Minibinder variants against cyclic pyranopterin monophosphate synthase

The target is cyclic pyranopterin monophosphate synthase.

Target sequence: MTRPSHLDDAGQARMVDVGAKDITHRTARAACRVACSPATVRLIADGRLPKGDVVAIARIAGIQAAKRTSDLIPLCHAVSLTHVHIDVDVEPDAGTVDIVADAHATDRTGVEMEALTAAAVAALTVYDMVKSVESGVRITDLRLVDKTGGASGDWHEDHTHDRSAVGEPARQVAARRDSDCAGPMRSSPE

Starting binder sequence: SMSPGSKAHDAAFRKVFKDNGVDPEVAEESMKHLRRGFEGLVDGEITDLTAEDLKGLVKYLFNNGKIPVSKKVLKDMQAAIQEEADRAAQ

Backbone model:
């Protein structure tokens, strides 16, 4: 006689243990940089680019990208986003446009991919809008800055990525060690 | 599905086109681009986009030939965005 049906169905089953992970409040912050000449960044700051308002369009594109991340990254689940914020900091003297993307959700999975995708697409949008006036624009330093609510606890980048300060460790947060599905240390998103 | 804010902007833009006598074919083509551009943006609790961001989007579509209307129609569309933002702030 055959063994119980477990071997047939469950072993290979894509019937993921959907009940194993808690629904928690989860946050992630990602950042990246667009480097171009001071003159081009000044055009951004002054709103004088041919395609229009670079900051507004980059924010919009990033927000849309966050919401479509599961369409773009094949193994990402759709998540119940509760908030998406994109900050675009234009620094003409430095020749940089600095992008920060924050994503919040109440879900079983983290939102680091949504934050990263938002930052990346916002940066690509800056590139697209300035490419008619400058060749060689670079997008650099796309990275996760921090996340909360995952099963492995909260995470914050440290000075090994050396943005400015040296030797300043990530703020210590008392957190449970879970996969990316643990609850956040904060009480609520906003 | 469309949020209440997305439906309000859709209706406001159609009214601007009608009030200004925009050719129906131009209006419908313009609405296709506006809907695509506004997709998912006006879920008020999910994003912090401002009226200025949304006016910028309409200006972007105008500058790139996606809504081939007059500058007056553009200004009326941006005014409609501002009016909705002012109403929401009440």
């Amino acid at each position: 006689m055959t063994r119980p049906s477990h071997l047939d169905d469950a072993g290979q089953a894509r019937m993921v243990d959907v009940g194993a992970k808690d629904i928690t409040h989860r946050t992630a912050r990602a950042a990246c940089r667009v480097a171009c000449s001071p003159a081009t960044v000044r055009l951004i700051a002054d709103g004088r680019l041919p395609k229009g308002d670079v900051v507004a369009i980059a924010r919009i594109a990033g927000i849309q990208a966050a919401k479509r991340t599961s369409d773009l990254i094949p193994l990402c689940h759709a998540v119940s986003l509760t908030h998406v914020h994109i900050d675009v900091d234009v620094e003409p003297d430095a020749g940089t446009v600095d992008i920060v993307a924050d994503a919040h959700a109440t879900d079983r999975t983290g939102v680091e991919m949504e934050a990263l995708t938002a930052a990346a697409v916002a940066a690509l949008t800056v590139y697209d809008m300035v490419k008619s006036v400058e060749s060689g624009v670079r997008i650099t330093d796309l990275r996760l800055v921090d996340k909360t609510g995952g099963a492995s606890g909260d995470w914050h980048e440290d000075h090994t990525h050396d943005r400015s300060a040296v030797g300043e460790p990530a703020r210590q947060v008392a957190a449970r060690r879970d996969s990316d599905c643990a609850g956040p240390m904060r009480s609520s998103p906003e | 599905s469309m949020s209440p804010g997305s439906k309000a902007h859709d209706a406001a833009f159609r009214k601007v086109f009608k009030d200004n006598g925009v050719d129906p074919e131009v209006a419908e083509e313009s609405m296709k681009h506006l809907r695509r551009g506004f997709e998912g943006l006006v879920d008020g609790e999910i994003t912090d986009l401002t009226a200025e961001d949304l006016k910028g989007l309409v200006k972007y579509l105008f500058n790139n030939g996606k809504i081939p209307v007059s500058k007056k129609v553009l200004k009326d569309m941006q005014a409609a965005i501002q009016e909705e933002a002012d109403r929401a702030a009440q």

All structures and binding outcomes here are computed predictions, not measurements.

1. D53G ranks far worse than the starting design, which remains the parent. The binder's Asp53, in helix 3, forms a salt bridge with the target's Arg59, and with glycine there the binder cannot be placed reliably on the target. Losing the charge pair is a likely cause, though glycine's flexibility may also destabilize the helix.

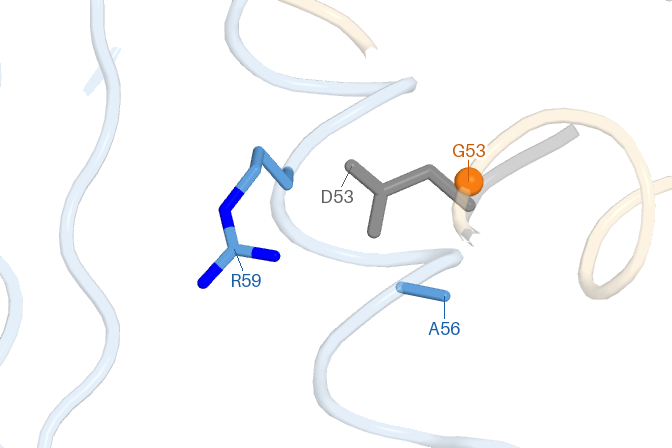
D53G beside target Ala56 and Arg59, with the old side chain in gray, the new residue in orange and target residues in blue. Each close-up shows one of several predicted models, with close polar atoms joined by dashes; the text follows the consensus of the predictions, so the two can differ.

2. G37Y is predicted to impair binding and is dropped. In the parent, Gly37 of helix 2 hydrogen bonds through its backbone to target Gln64, which the tyrosine only grazes. Binder Glu39 also loses its backbone hydrogen bond to Gln64 and its salt bridge with target Arg68, while binder Asn64 loses its hydrogen bond to the backbone of target Lys51. The bulky ring probably keeps the binder from seating closely.

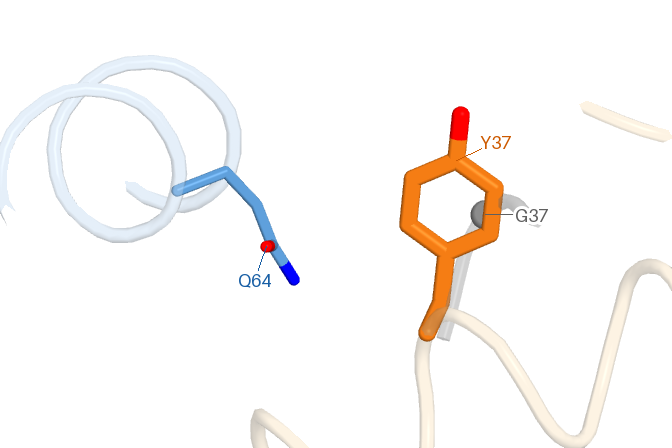
G37Y next to target Gln64.

3. L41R ranks worse, and the parent stays. Leu41, in the binder loop between helices 2 and 3, rests against target Ile60 and Gln64, whereas arginine finds no lasting contact. A long, charged side chain seems ill suited to this partly nonpolar patch, and a new contact between binder Asp53 and target Ala56 does not compensate.

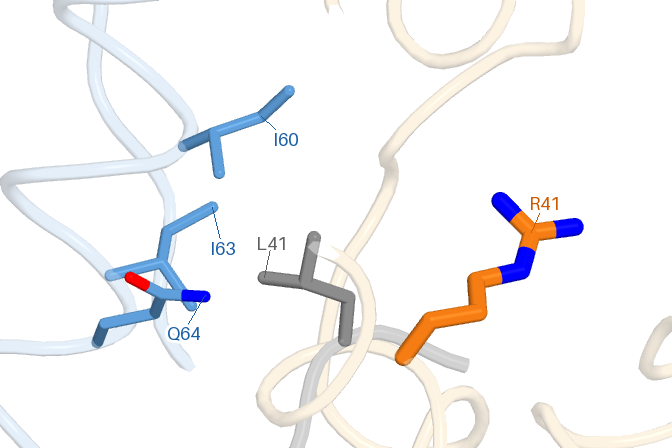
L41R with target Ile60, Ile63 and Gln64.

4. L41V ranks better and becomes the parent. Valine keeps leucine's contact with target Gln64, though in this model not the one with Ile60, and the backbone of binder Arg36 gains a hydrogen bond to Gln64. Taken with the previous step, this suggests that a compact nonpolar side chain suits the position, perhaps because it lets the end of helix 2 settle against the target.

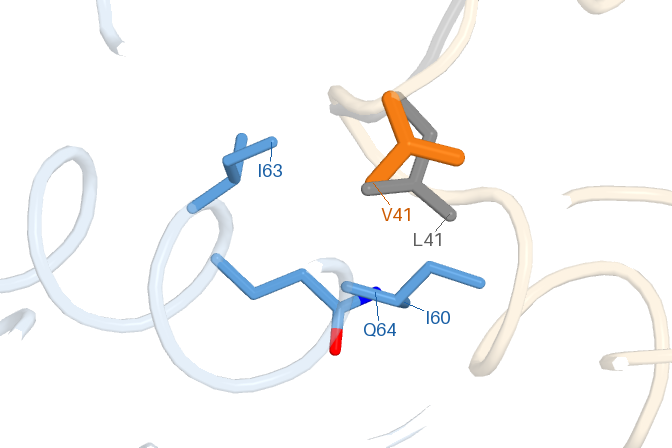
L41V with target Ile60, Ile63 and Gln64, the old binder superimposed on the new pose.

5. E52Q leaves predicted binding about the same and is not kept. Neither glutamate nor glutamine at this position in the binder's helix 3 holds a contact with the target, so removing the negative charge has no evident interaction to make or break.

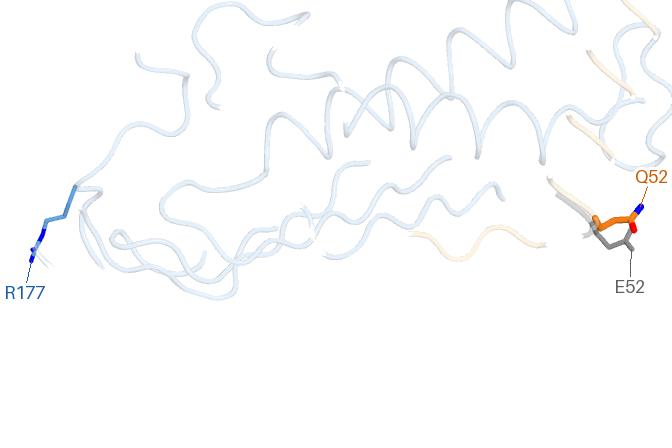
E52Q shown with target Arg177.

6. I46Q ranks about level with the parent, which is retained. Ile46 in the binder loop lies against target Thr82, makes a backbone hydrogen bond to His83 and pairs backbone to backbone with Val84. Glutamine preserves all of this and adds a hydrogen bond to target Lys67, while binder Glu45 gains a backbone hydrogen bond to His83. The hold on this target strand appears to depend mostly on the main chain, which either residue supplies.

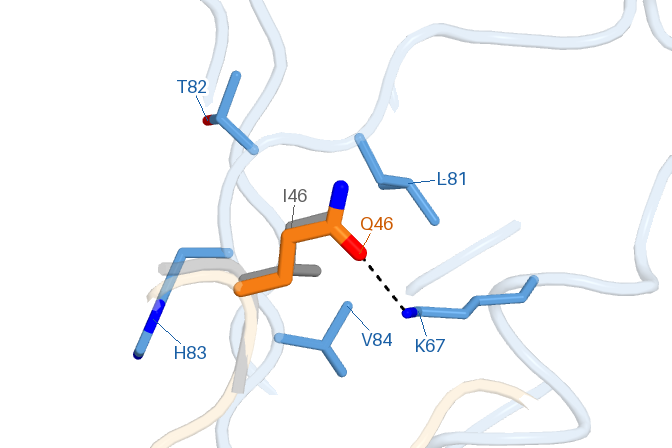
I46Q among target Lys67, Leu81, Thr82, His83 and Val84.

7. With D48A and L49F together, predicted binding is far weaker, and both are discarded. In the parent's loop, Asp48 forms a salt bridge with target Arg59, lies against His83 and His85, and hydrogen bonds to His85. Binder Leu49 sits on target Arg59, Ile60 and Ile63. The variant has no dependable bound arrangement. Alanine removes the carboxylate and phenylalanine may crowd the target helix, but this step cannot separate their effects.

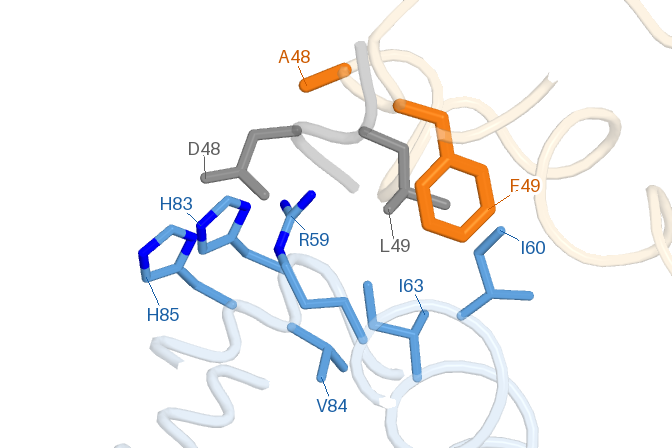
D48A and L49F with target Arg59, Ile60, Ile63, His83, Val84 and His85.

8. E52K with N63L is predicted to improve binding, and both mutations in helix 3 are carried forward. Where Glu52 has no stable partner, binder Lys52 forms a salt bridge with the target's Asp53. Binder Leu63, like the asparagine it replaces, only brushes target Pro50, Lys51 and Gly52. The new charge pair is a plausible explanation, and would fit neutral glutamine making no difference in step 5, but neither mutation is tested alone.

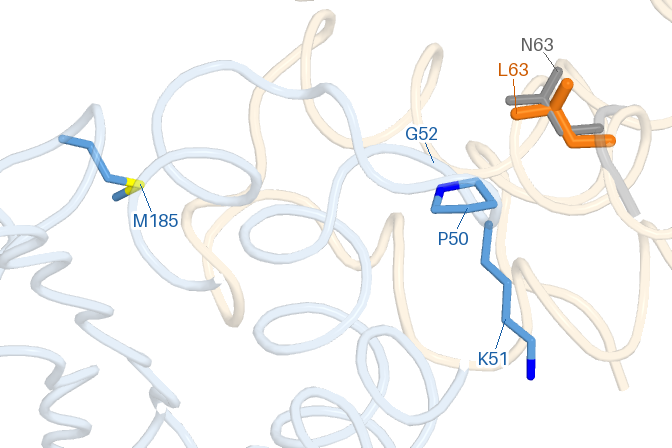
N63L near target Pro50, Lys51, Gly52 and Met185.

9. L57I ranks far worse, so leucine stays. The binder's Leu57, in helix 3, nestles against the target's Ile57 and Ile60, while isoleucine reaches only Ile60. The two side chains are equal in size and both nonpolar, which points to shape. Isoleucine branches closer to the backbone, and that may spoil the fit to this hydrophobic surface and sit less comfortably in the helix.

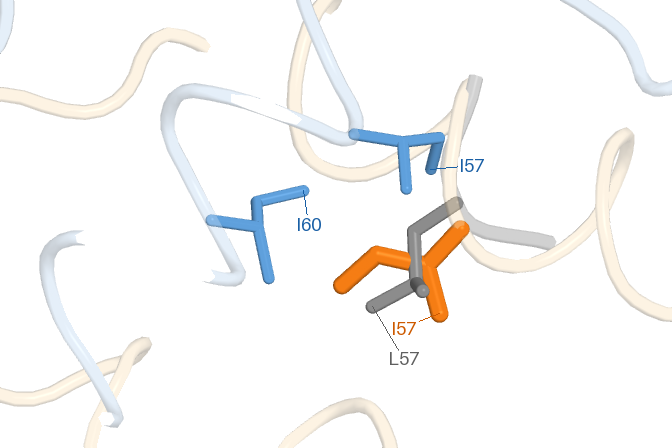
Binder mutation L57I facing target Ile57 and Ile60.

10. D43L with E45R is predicted to impair binding greatly, and the parent is unchanged. Asp43 in the binder loop forms a salt bridge with target Lys67, and leucine offers no persistent contact in its place. Binder Glu45 lightly touches target Thr82 and His83, and arginine skims only Thr82. The lost salt bridge may be responsible, as may a more positive loop near Lys67, but the individual effects are unresolved.

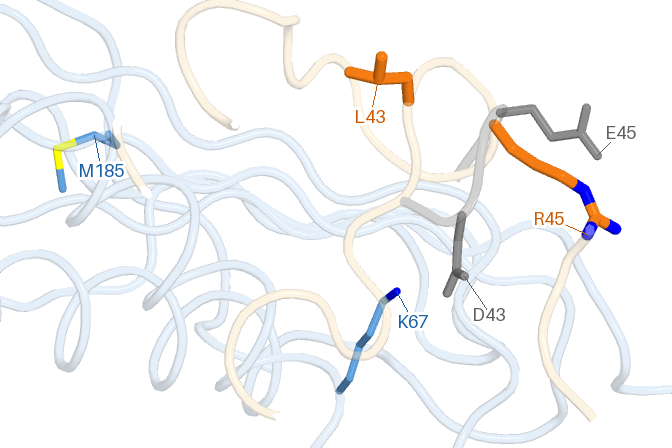
D43L and E45R with target Lys67 and Met185.

11. E83A makes little difference to the ranking and is not adopted. This position in the binder's helix 4 does not engage the target as either glutamate or alanine. Elsewhere, binder Glu45 gains a backbone hydrogen bond to target His83, which, as in step 6, comes with no clear benefit.

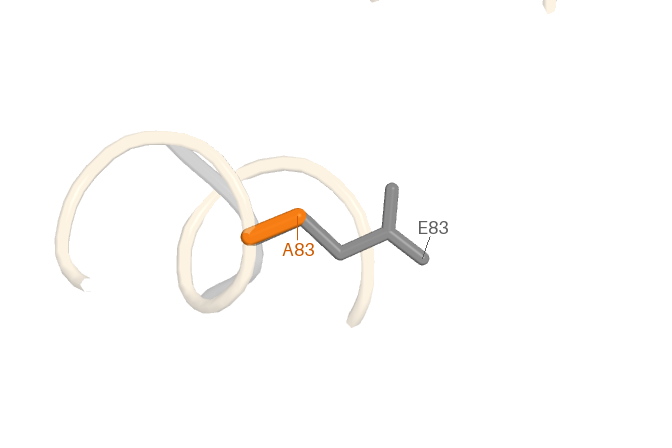
E83A, with no target residue near enough to draw.

12. L49V with A85M gives stronger predicted binding, and this variant becomes the parent. In the binder loop, Leu49 presses against target Arg59, Ile60 and Ile63, whereas valine makes only glancing contact with Arg59 and Ile63. Binder Asp53 now lies against Arg59 as well as forming its salt bridge. Position 85 in helix 4 has no lasting target contact before or after. The smaller valine may give Asp53 room, but the contacts do not clearly explain the gain, and neither mutation can be credited alone.

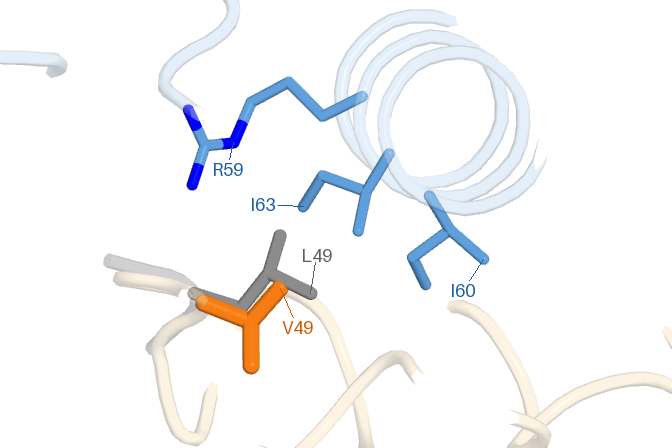
L49V beside target Arg59, Ile60 and Ile63.

13. F38V and D53Y together rank far worse, and neither is kept. The parent's Phe38, in helix 2, only grazes target Gln64, while its Asp53 contacts target Ala56 and Arg59 and pairs with the arginine's charge. The variant cannot be positioned with confidence. The echo of step 1 suggests that the lost aspartate matters, although shrinking Phe38 could also disturb the binder's own fold.

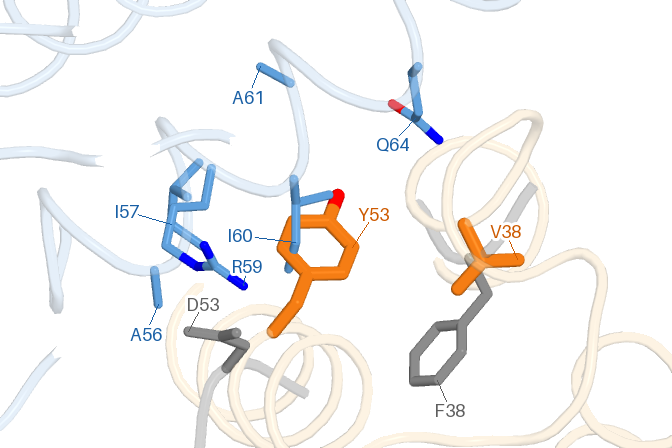
F38V and D53Y overlaid on the earlier design's pose, with target Ala56, Ile57, Arg59, Ile60, Ala61 and Gln64.

14. Predicted binding is weaker with Y60E, so the parent stands. Tyr60 in the binder's helix 3 spreads across target Lys51, Ile57 and Met129. Glutamate keeps only the Ile57 contact, and binder Asn64 loses its hydrogen bond to the Lys51 backbone. The broad ring probably covers these side chains in a way that a smaller, charged group cannot, and no salt bridge with Lys51 appears in exchange.

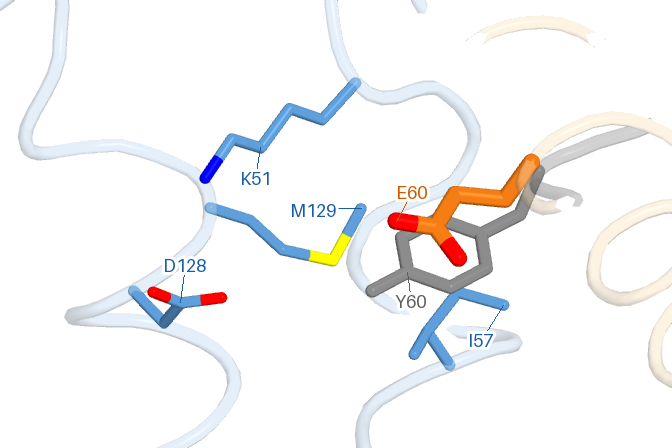
Y60E with target Lys51, Ile57, Asp128 and Met129.

15. S6E with H9L ranks about the same as the parent and is not carried forward. Both positions are in the binder's helix 1 and have no sustained contact with the target before or after, which probably explains why an added charge and a nonpolar side chain are tolerated.

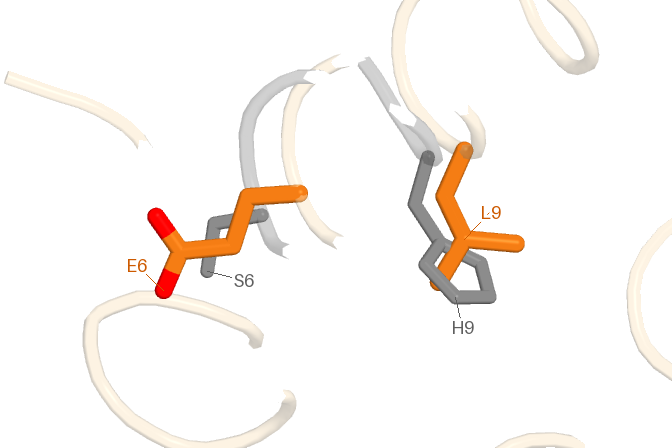
S6E and H9L, with no target residue within drawing range.

16. V49D is predicted to impair binding severely and is dropped. Binder Val49 only skims target Arg59 and Ile63, while aspartate lies against Arg59 and forms a salt bridge with it. Binder Asp53 also gains contact with target Ile60. However, binder Ile46 loses its contact with target Thr82 and its backbone hydrogen bonds to His83 and Val84. The new charge pair may pull the loop off the target strand, costing more than it brings.

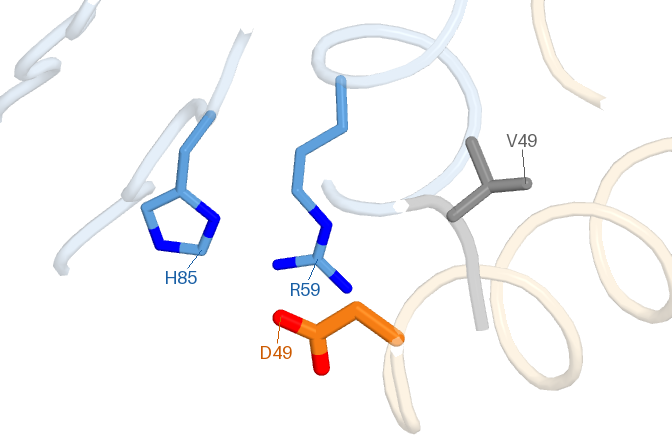
V49D with target Arg59 and His85, the old binder superimposed on the new pose.

The best design overall is the variant from step 12, carrying L41V, L49V, E52K, N63L and A85M. It ranks far better than the starting design, and its interface is predicted with confidence.

Final binder sequence: SMSPGSKAHDAAFRKVFKDNGVDPEVAEESMKHLRRGFEGVVDGEITDVTAKDLKGLVKYLFLNGKIPVSKKVLKDMQAAIQEEMDRAAQ

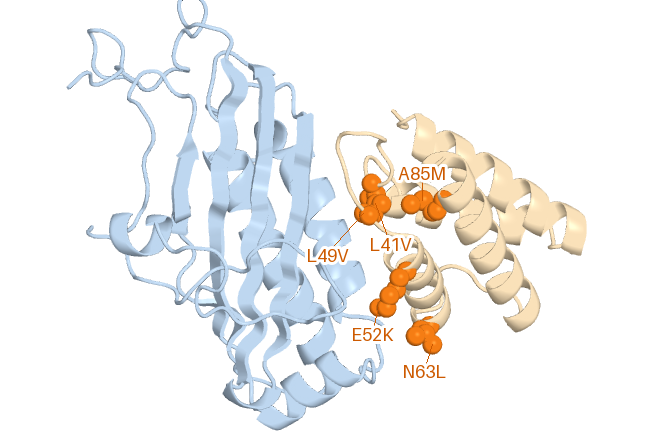
The whole final complex, with the target in pale blue, the binder in pale orange and side chains that differ from the start as orange spheres.

Against this target, the predictions favor a binder that covers the nonpolar surface around target Ile57, Ile60 and Ile63 and complements the charges around it. The binder's acidic Asp48 and Asp53 meet target Arg59, Asp43 meets target Lys67, and Glu39 meets target Arg68. A basic side chain, binder Lys52, pairs with the target's Asp53. For packing, the favored binder residues are leucine at 57, an aromatic tyrosine at 60 and a compact valine at 41, with Thr47 against target Ile63 and a modest nonpolar side chain at 49.

The predictions also favor a closely seated backbone. Binder residues 36, 37 and 39 hydrogen bond through their main chain to target Gln64, with glycine preferred to tyrosine at 37. Binder residue 46, as either isoleucine or glutamine, pairs with the target strand at His83 and Val84.

The binder changes to avoid, on these predictions, are bulk at 37, arginine at 41, an acid at 49 or 60, and isoleucine at 57. Every variant lacking Asp43, Asp48 or Asp53 ranks far worse, though only Asp53 is tested alone. An added salt bridge is not favored when the loop's pairing with the target strand is lost along the way.